Nanobody mutants against a DUF3833 domain-containing protein

The target was a DUF3833 domain-containing protein from Alphaproteobacteria. Its site lay mostly on beta strands, with hydrophobic side chains among charged ones and a glycine-rich loop alongside. Nothing was measured for binding, and every structure and outcome here was a model's prediction.

Target sequence: MKLEDFADKEPKFVLEEFFSGTLRGYGMTIGRLGGFQNRFTIDARGRFDASANVLSLTEDYFFDDGHSDTLTWTILKRSENRYEGRETLIDGTAEGEQSGCAFRWQYSRDVPDADGSKTRFGFDDWFILHDERHMSVHASLTKLGVEVAKLEAFYERVG

Starting nanobody sequence: QVQLVESGGGLVQAGGSLRLSCAASGFTISRADAYWYRQAPGKEREWVAAISSSGDTKRYADSVKGRFTISRDNAKNTVYLQMNSLKPEDTAVYYCNVEGWGTLFLYLEYWGQGTQVTVSA

This is the structural model for those sequences.
């Protein structure tokens, strides 16, 4: 998929408009061997500070195996269609670009192995807006540039 | 703290059998795909076997098909490699590796320290 494939597709996805307020998500992860790994729900809440052009987004994940995790993003709107964000578990900044109904979010993480060497994992997330309240997510995980896992999710705005 | 500990290696005669175990702590292995790798002296680490998190999918390298069986017991947080009809060329350090989602957008990979398998002629 390429962002220009969505340039003429409506509705226009505006990250801070969709993620402002309260959201509910549902999803699953698919492992390297192509099988189901986990299913989860998400409680998310965001707030956009228009004077600072910063979206603060907190996501609480609840997995079928009983564990939970929280991601806290600080996302700066750099231009009409360009964003960058930080989260404590990623290396450097995540990069975001919007086109039409689509938004692409990319970041990387170095994961140490047993000998202290690091393996580069890349994340390539696509958000597709269906209407003002519903969005699908397709995420791809790469190891050394080769896809090894997927995440599929769906968000709805609650309030 | 995540730890993977392999055990069950040792010295065995050709044609014999060994069962390797990989016990995980600090990580719920049912969320992960698991792998066995091996490395002989002077050679690159090579993949041996894989098992999905549910246990429904198993894969083997051609060199071990029909002789090795990977399995898992998620209740014991442990992965196994049953090695039958062992050959001298199976001599290597065997490593356990697990990969899986830790949190959303955070993929985790862990390795054990290895266990030596030596197959004498």
């Amino acid at each position: 998929m390429k962002l220009e494939d969505f340039a003429d597709k409506e509705p226009k996805f505006v990250l801070e408009e969709f993620f402002s307020g309260t959201l509910r998500g549902y999803g699953m992860t698919i492992g390297r061997l192509g099988g189901f790994q986990n299913r989860f729900t998400i409680d998310a809440r965001g707030r956009f500070d228009a004077s600072a052009n910063v979206l603060s987004l907190t996501e609480d994940y609840f997995f079928d195996d009983g564990h939970s995790d929280t991601l806290t993003w600080t996302i700066l709107k750099r231009s009409e269609n360009r964003y960058e964000g930080r989260e404590t578990l990623i290396d450097g900044t995540a990069e975001g670009e919007q086109s039409g109904c689509a938004f692409r979010w990319q970041y990387s993480r170095d994961v140490p192995d047993a000998d202290g060497s690091k393996t580069r994992f890349g994340f390539d997330d696509w958000f597709i807006l269906h209407d003002e309240r519903h969005m699908s997510v397709h995420a791809s995980l790469t190891k050394l540039g080769v896809e090894v896992a997927k995440l599929e999710a769906f968000y709805e705005r609650v309030g | 703290q995540v730890q993977l500990v392999e055990s069950g290696g040792g010295l065995v005669q050709a044609g014999g059998s060994l069962r390797l175990s990989c016990a995980a702590s600090g990580f719920t292995i049912s969320r992960a795909d698991a792998y066995w790798y091996r490395q002989a002296p002077g050679k690159e680490r090579e993949w041996v076997a894989a098992i999905s998190s549910s246990g429904d999918t198993k894969r083997y390298a051609d060199s071990v098909k029909g002789r090795f069986t990977i399995s898992r017991d998620n209740a014991k947080n442990t992965v196994y490699l049953q090695m039958n009809s062992l050959k001298p060329e199976d001599t290597a350090v065997y490593y356990c590796n697990v990969e899986g989602w830790g949190t959303l957008f955070l993929y985790l990979e862990y390795w054990g320290q290895g266990t030596q398998v030596t197959v004498s002629a």

Both chains were numbered sequentially, without an antibody numbering scheme. The starting binder laid CDR3 across the strands, while CDR1 and CDR2 met the loop around target Leu33. Each mutant was made from, and compared with, the best design so far, called the template. All mutations were in the binder.

The first mutant changed serine 52 to asparagine, tryptophan 101 to phenylalanine and glycine 102 to isoleucine. By the model it was more likely to bind, and it became the template. In CDR3, the smaller ring at 101 kept target Thr29, Leu141 and Ala149 and traded Phe123 for Val111 and Phe121, while its backbone gained hydrogen bonds to Gln37 and Asn38. Binder Asn52 in CDR2 added target Gly35, and binder Ile102 only grazed the surface. Phenylalanine may have fitted the hydrophobic patch better, but the pose shifted and no mutation was tested alone.

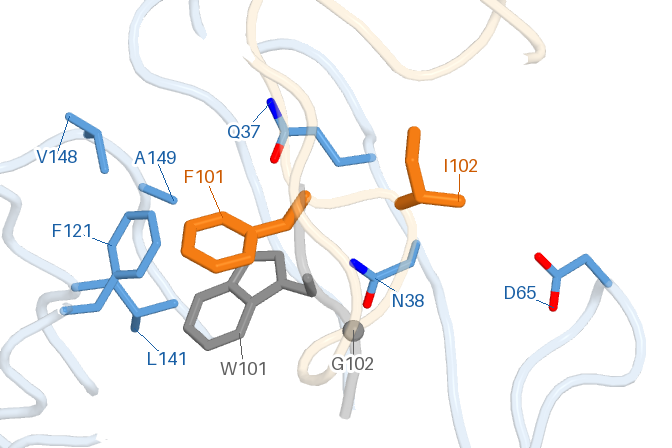
Tryptophan 101 to phenylalanine and glycine 102 to isoleucine near target Gln37, Phe121 and Leu141, with old side chains gray, new ones orange and target residues blue. Throughout, dashed lines are the polar contacts of just the one model drawn; the text counts only contacts that most of the models share.

Glutamate 99 to tyrosine, leucine 104 to valine and tyrosine 107 to arginine made predicted binding far less likely. The model could not place this mutant reliably. In the template, binder Glu99 had formed a salt bridge with target Arg32, binder Leu104 had rested against target Phe40, Tyr61, Phe63 and Leu151, and binder Tyr107 against target Val111 and Phe121. Removing a charge pair, shortening a hydrophobic side chain and putting charge on a nonpolar surface could each have hurt.

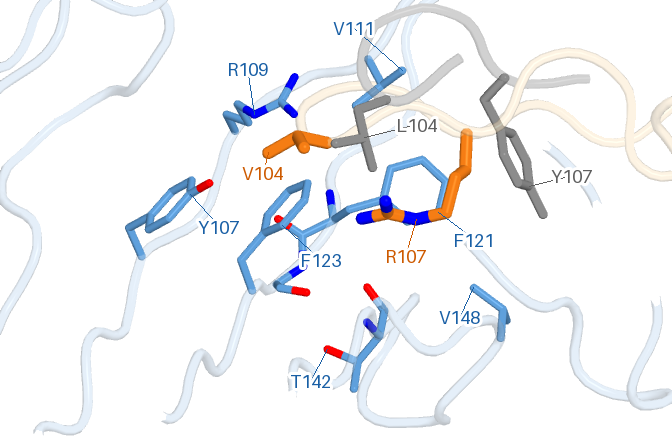
Leucine 104 to valine and tyrosine 107 to arginine, laid onto the template's pose, with target Arg109, Val111 and Phe121.

With leucine 104 to aspartate, glutamate 109 to valine and tyrosine 110 to methionine, the model found binding much less likely. No dependable pose emerged. Aspartate would have carried a charge into the target's aromatic cluster, and valine could not replace the salt bridge to target Lys143. Binder Tyr110 had lain against target Asp113.

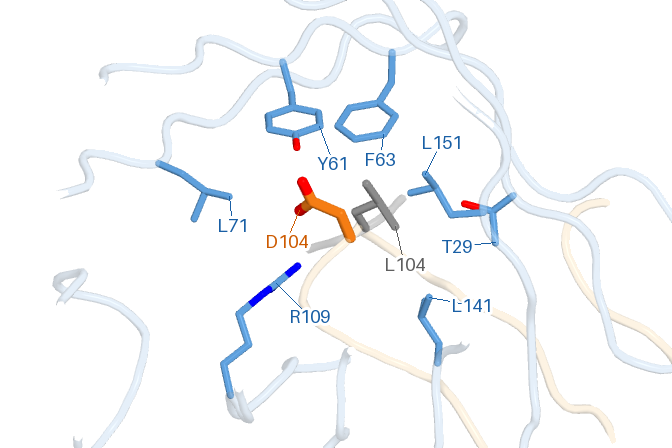
Leucine 104 to aspartate, laid onto the template's pose, among target Tyr61, Phe63 and Leu151.

Serine 53 to threonine, serine 54 to asparagine and leucine 104 to isoleucine left the modelled likelihood of binding about the same, and the template stayed. Binder Thr53 preserved the hydroxyl's hydrogen bond to the backbone of target Phe36, and position 54 made no lasting contact. Binder Ile104 kept target Tyr61 and the backbone hydrogen bond to Arg109, but lost Phe40, Phe63 and Leu151. A hydrophobic side chain of leucine's size seemed tolerable even with less packing.

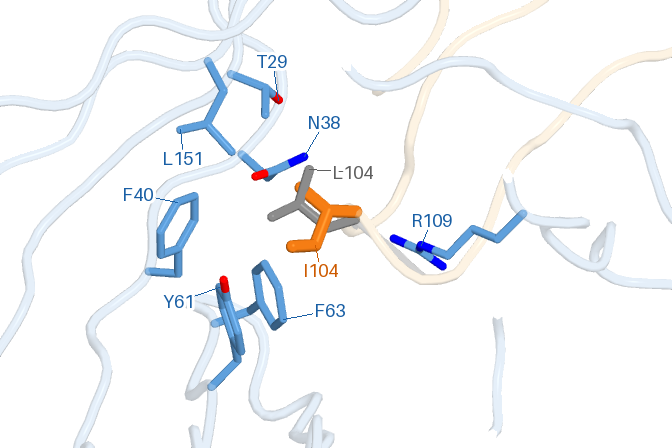
Leucine 104 to isoleucine beside target Phe40, Tyr61 and Phe63.

The mutant with isoleucine 51 to proline, threonine 57 to serine and leucine 108 to glycine was far less likely to bind, by the model. Its placement was uncertain. The old residues had only brushed target Leu33 or Asp113, so contacts explained little. Proline may have distorted the strand leading into CDR2, or glycine may have loosened CDR3.

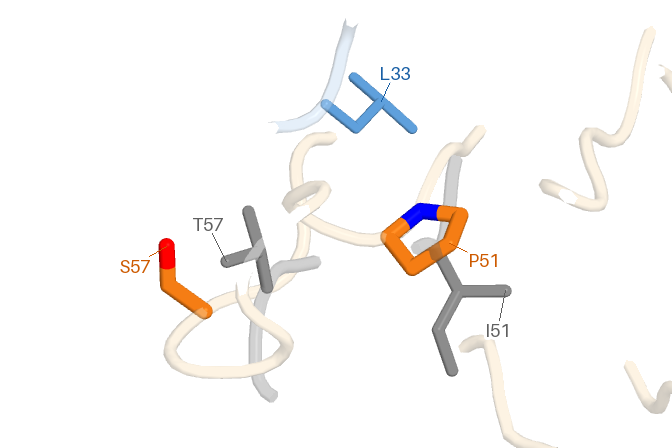
Isoleucine 51 to proline and threonine 57 to serine, laid onto the template's pose, near target Leu33.

Next came arginine 31 to serine, serine 53 to valine, phenylalanine 101 to arginine and isoleucine 102 to valine. Predicted binding became much less likely, and the model settled on no pose. The mutations removed the CDR1 arginine that paired with target Asp65 and the hydroxyl that bonded to target Phe36. They also put a charge where a ring had met the hydrophobic patch.

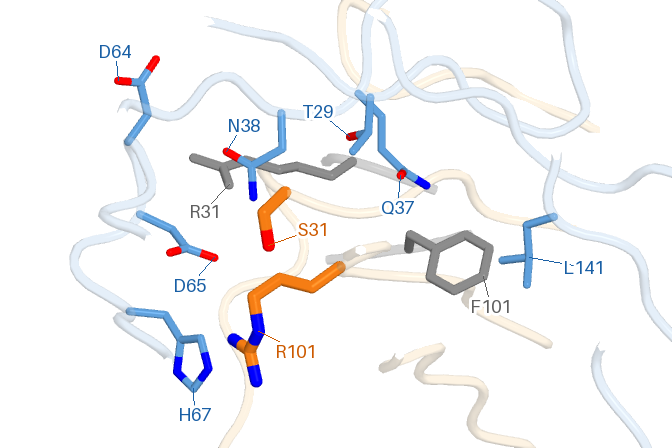
Phenylalanine 101 to arginine and arginine 31 to serine, with target Gln37, Asp65 and Leu141.

Arginine 31 to asparagine, serine 53 to tyrosine, leucine 104 to glutamine and tyrosine 107 to histidine also gave a mutant modelled as far less likely to bind. Binder Gln104 hydrogen-bonded to target Tyr61 and binder His107 to target Asp113. However, the salt bridge to target Asp65, the bond to the Phe36 backbone and leucine's packing in the aromatic cluster were gone. The new polar contacts apparently did not compensate.

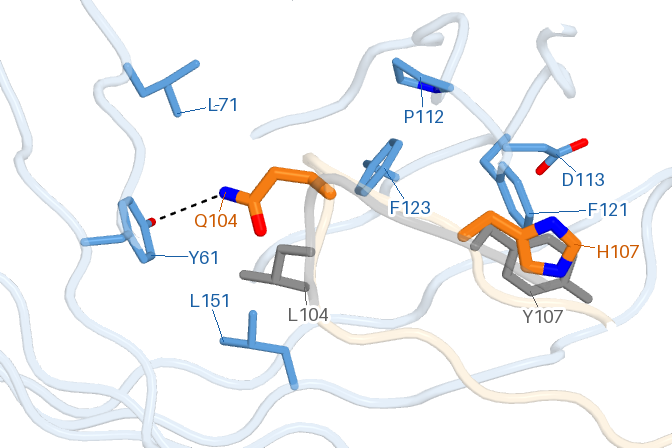
Leucine 104 to glutamine and tyrosine 107 to histidine, with target Tyr61, Asp113 and Phe121.

Changing aspartate 33 to tyrosine, isoleucine 102 to asparagine and leucine 104 to tyrosine made binding far less likely in the model. There was no trustworthy pose to inspect. Tyrosine may have been too bulky, either against target Leu33, where binder Asp33 had sat, or in the space that binder Leu104 had filled.

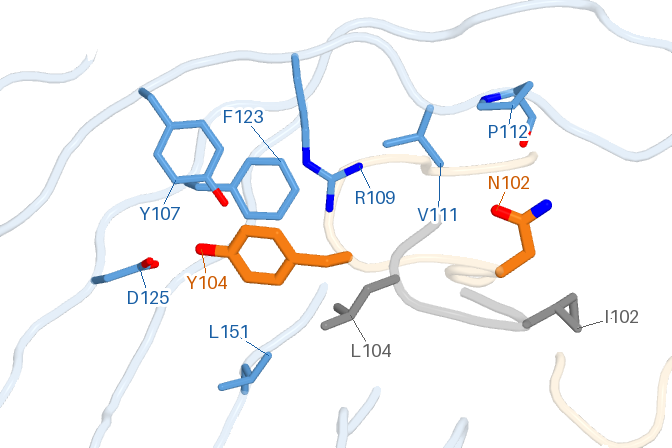
Leucine 104 to tyrosine and isoleucine 102 to asparagine, laid onto the template's pose, with target Arg109, Phe123 and Leu151.

Alanine 32 to leucine, aspartate 56 to glycine, lysine 58 to threonine and glutamate 109 to aspartate yielded a mutant predicted to be more likely to bind. All four were carried into the new template. Binder Asp109 held the salt bridge to target Lys143 with a shorter side chain, and the other three positions had no stable contact before or after. The contacts did not explain the gain.

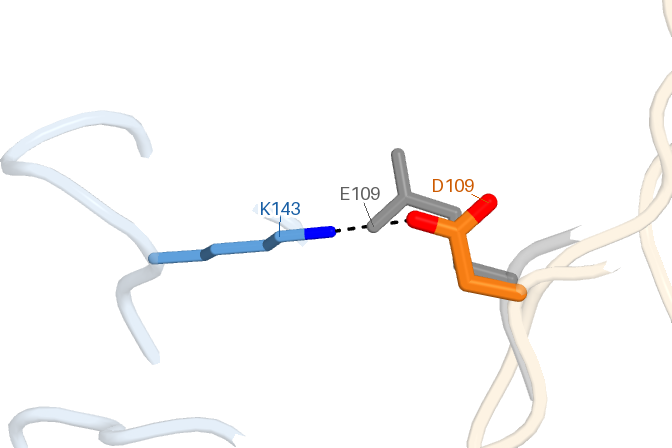
Glutamate 109 to aspartate beside target Lys143.

The model judged binding much less likely after isoleucine 51 to leucine, phenylalanine 101 to arginine, leucine 106 to isoleucine and leucine 108 to isoleucine. The pose shifted. Binder Arg101 reached target Asp125 for a salt bridge but left Val111 and Phe121, and binder positions 106 and 108 both lost target Asp113. The new charge pair seemed a poor exchange for the ring's packing.

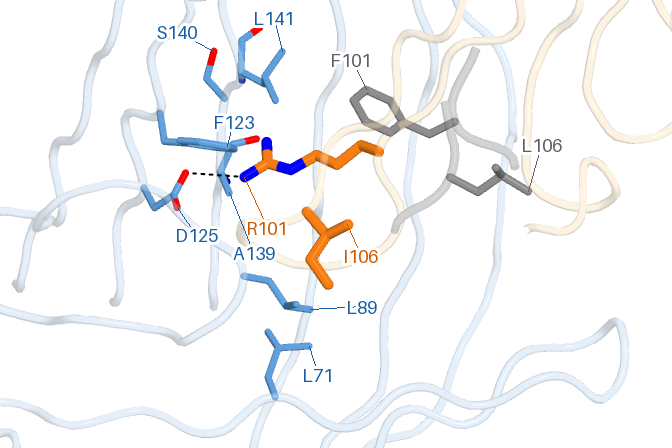
Phenylalanine 101 to arginine and leucine 106 to isoleucine, with target Leu71, Leu89, Asp125 and Leu141.

A mutant carrying aspartate 33 to glycine, threonine 57 to arginine and aspartate 109 to leucine was computed to be far less likely to bind. It adopted a different pose, with binder Leu109 against target Val111 and Phe121 and binder Arg57 against target Phe36. The salt bridge to target Lys143 and position 33's packing on target Leu33 disappeared, and either may have helped set the original orientation.

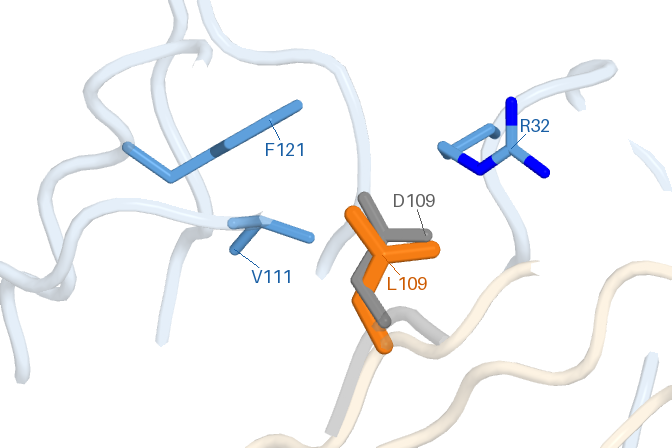
Aspartate 109 to leucine, with the old binder laid onto the new pose, near target Arg32, Val111 and Phe121.

Serine 53 to threonine, serine 54 to aspartate and tyrosine 110 to valine made the binder more likely to bind, by the model, and this mutant became the template. Binder Thr53 kept the bond to target Phe36 and added packing on Gly35. Neither other new side chain had a lasting contact, but binder Val2 and Leu108 settled against target Ala114, and the binder's Asp109 backbone bonded to target Asp113. Since threonine had appeared earlier without a gain, the smaller residue at 110 may have helped by letting that edge close.

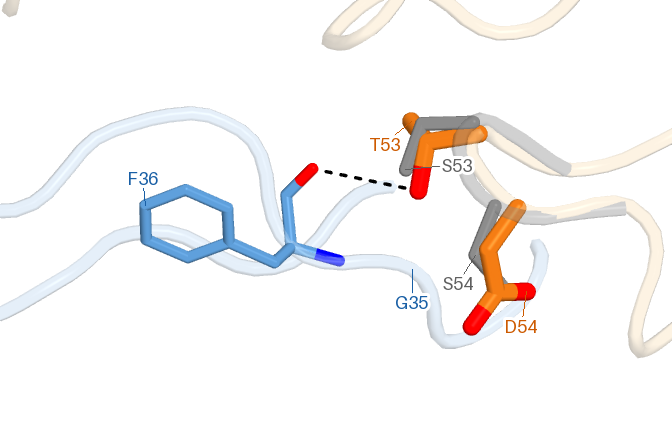
Serine 53 to threonine and serine 54 to aspartate near target Gly35 and Phe36.

For phenylalanine 101 to methionine, isoleucine 102 to leucine and leucine 108 to phenylalanine, the prediction was that binding was much less likely. In a shifted pose, binder Met101 kept target Ala149 but lost Val111, Phe121 and Leu141, and binder positions 2 and 108 left target Ala114. A flexible hydrophobic chain may not have substituted for a flat ring.

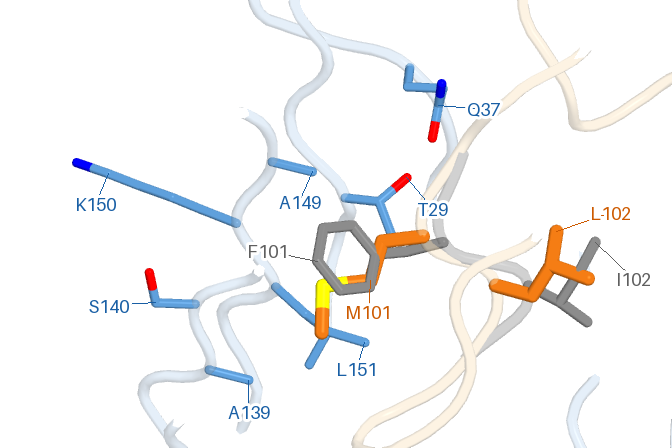
Phenylalanine 101 to methionine and isoleucine 102 to leucine, with the old binder laid onto the new pose, near target Thr29, Ala149 and Leu151.

Aspartate 54 to serine, phenylalanine 101 to tryptophan, isoleucine 102 to glycine and valine 110 to tyrosine restored four starting residues. This mutant was less likely to bind, according to the model. Binder Trp101 covered much the same patch but missed target Ala149. Binder Tyr110 took up target Ala114 while binder Val2 lost it, consistent with crowding at that edge.

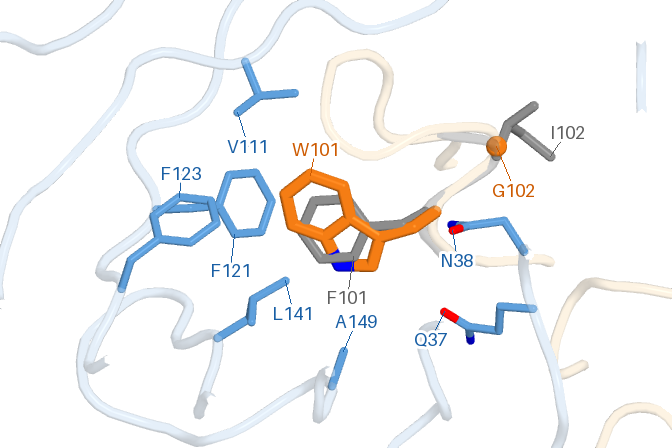
Phenylalanine 101 to tryptophan and isoleucine 102 to glycine, with target Val111, Phe121, Leu141 and Ala149.

Arginine 59 to asparagine, phenylalanine 101 to tryptophan and leucine 104 to phenylalanine left the mutant far less likely to bind in the model. Binder Trp101 traded target Ala149 for Phe123, and binder Phe104 lost target Thr29 and Phe40. Position 59 still only skimmed target Leu33. Enlarging both CDR3 side chains may have overfilled the site.

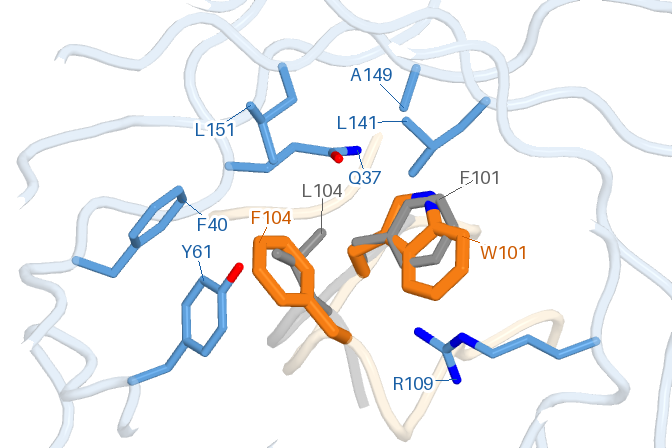
Leucine 104 to phenylalanine and phenylalanine 101 to tryptophan, with target Phe40, Tyr61, Leu141 and Ala149.

The best design was the template formed when Thr53, Asp54 and Val110 entered the binder. By the model it was far more likely to bind than the starting nanobody, and its interface was predicted with confidence.

Final sequence: QVQLVESGGGLVQAGGSLRLSCAASGFTISRLDAYWYRQAPGKEREWVAAINTDGGTTRYADSVKGRFTISRDNAKNTVYLQMNSLKPEDTAVYYCNVEGFITLFLYLDVWGQGTQVTVSA

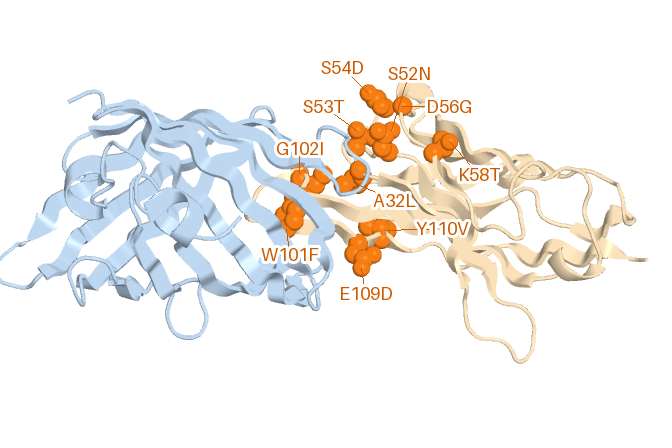
The final complex, with the target pale blue, the binder pale orange and side chains that differ from the start as orange spheres.

The predictions favored a hydrophobic CDR3 on the target's strands, although mutations always came in groups and individual preferences remained inferences. Binder position 101 did best as phenylalanine, against target Val111, Phe121, Leu141 and Ala149. Position 104 suited leucine or isoleucine near target Tyr61. Binder Phe105, never varied, covered target Tyr61, Phe63, Leu71 and Leu89, and binder Tyr107 lay on target Phe121.

Around this core, the model favored salt bridges from binder Arg31 to target Asp65, binder Glu99 to target Arg32, and an acidic binder residue at 109 to target Lys143. It also favored a small hydroxyl side chain at binder position 53 for the target's Phe36 backbone, with binder Asp33 and Asn52 against target Leu33. The predictions argued against mutants that broke those salt bridges, replaced the ring at 101 with arginine or methionine, put a smaller, polar or aromatic residue at 104, or brought proline to 51 together with glycine to 108.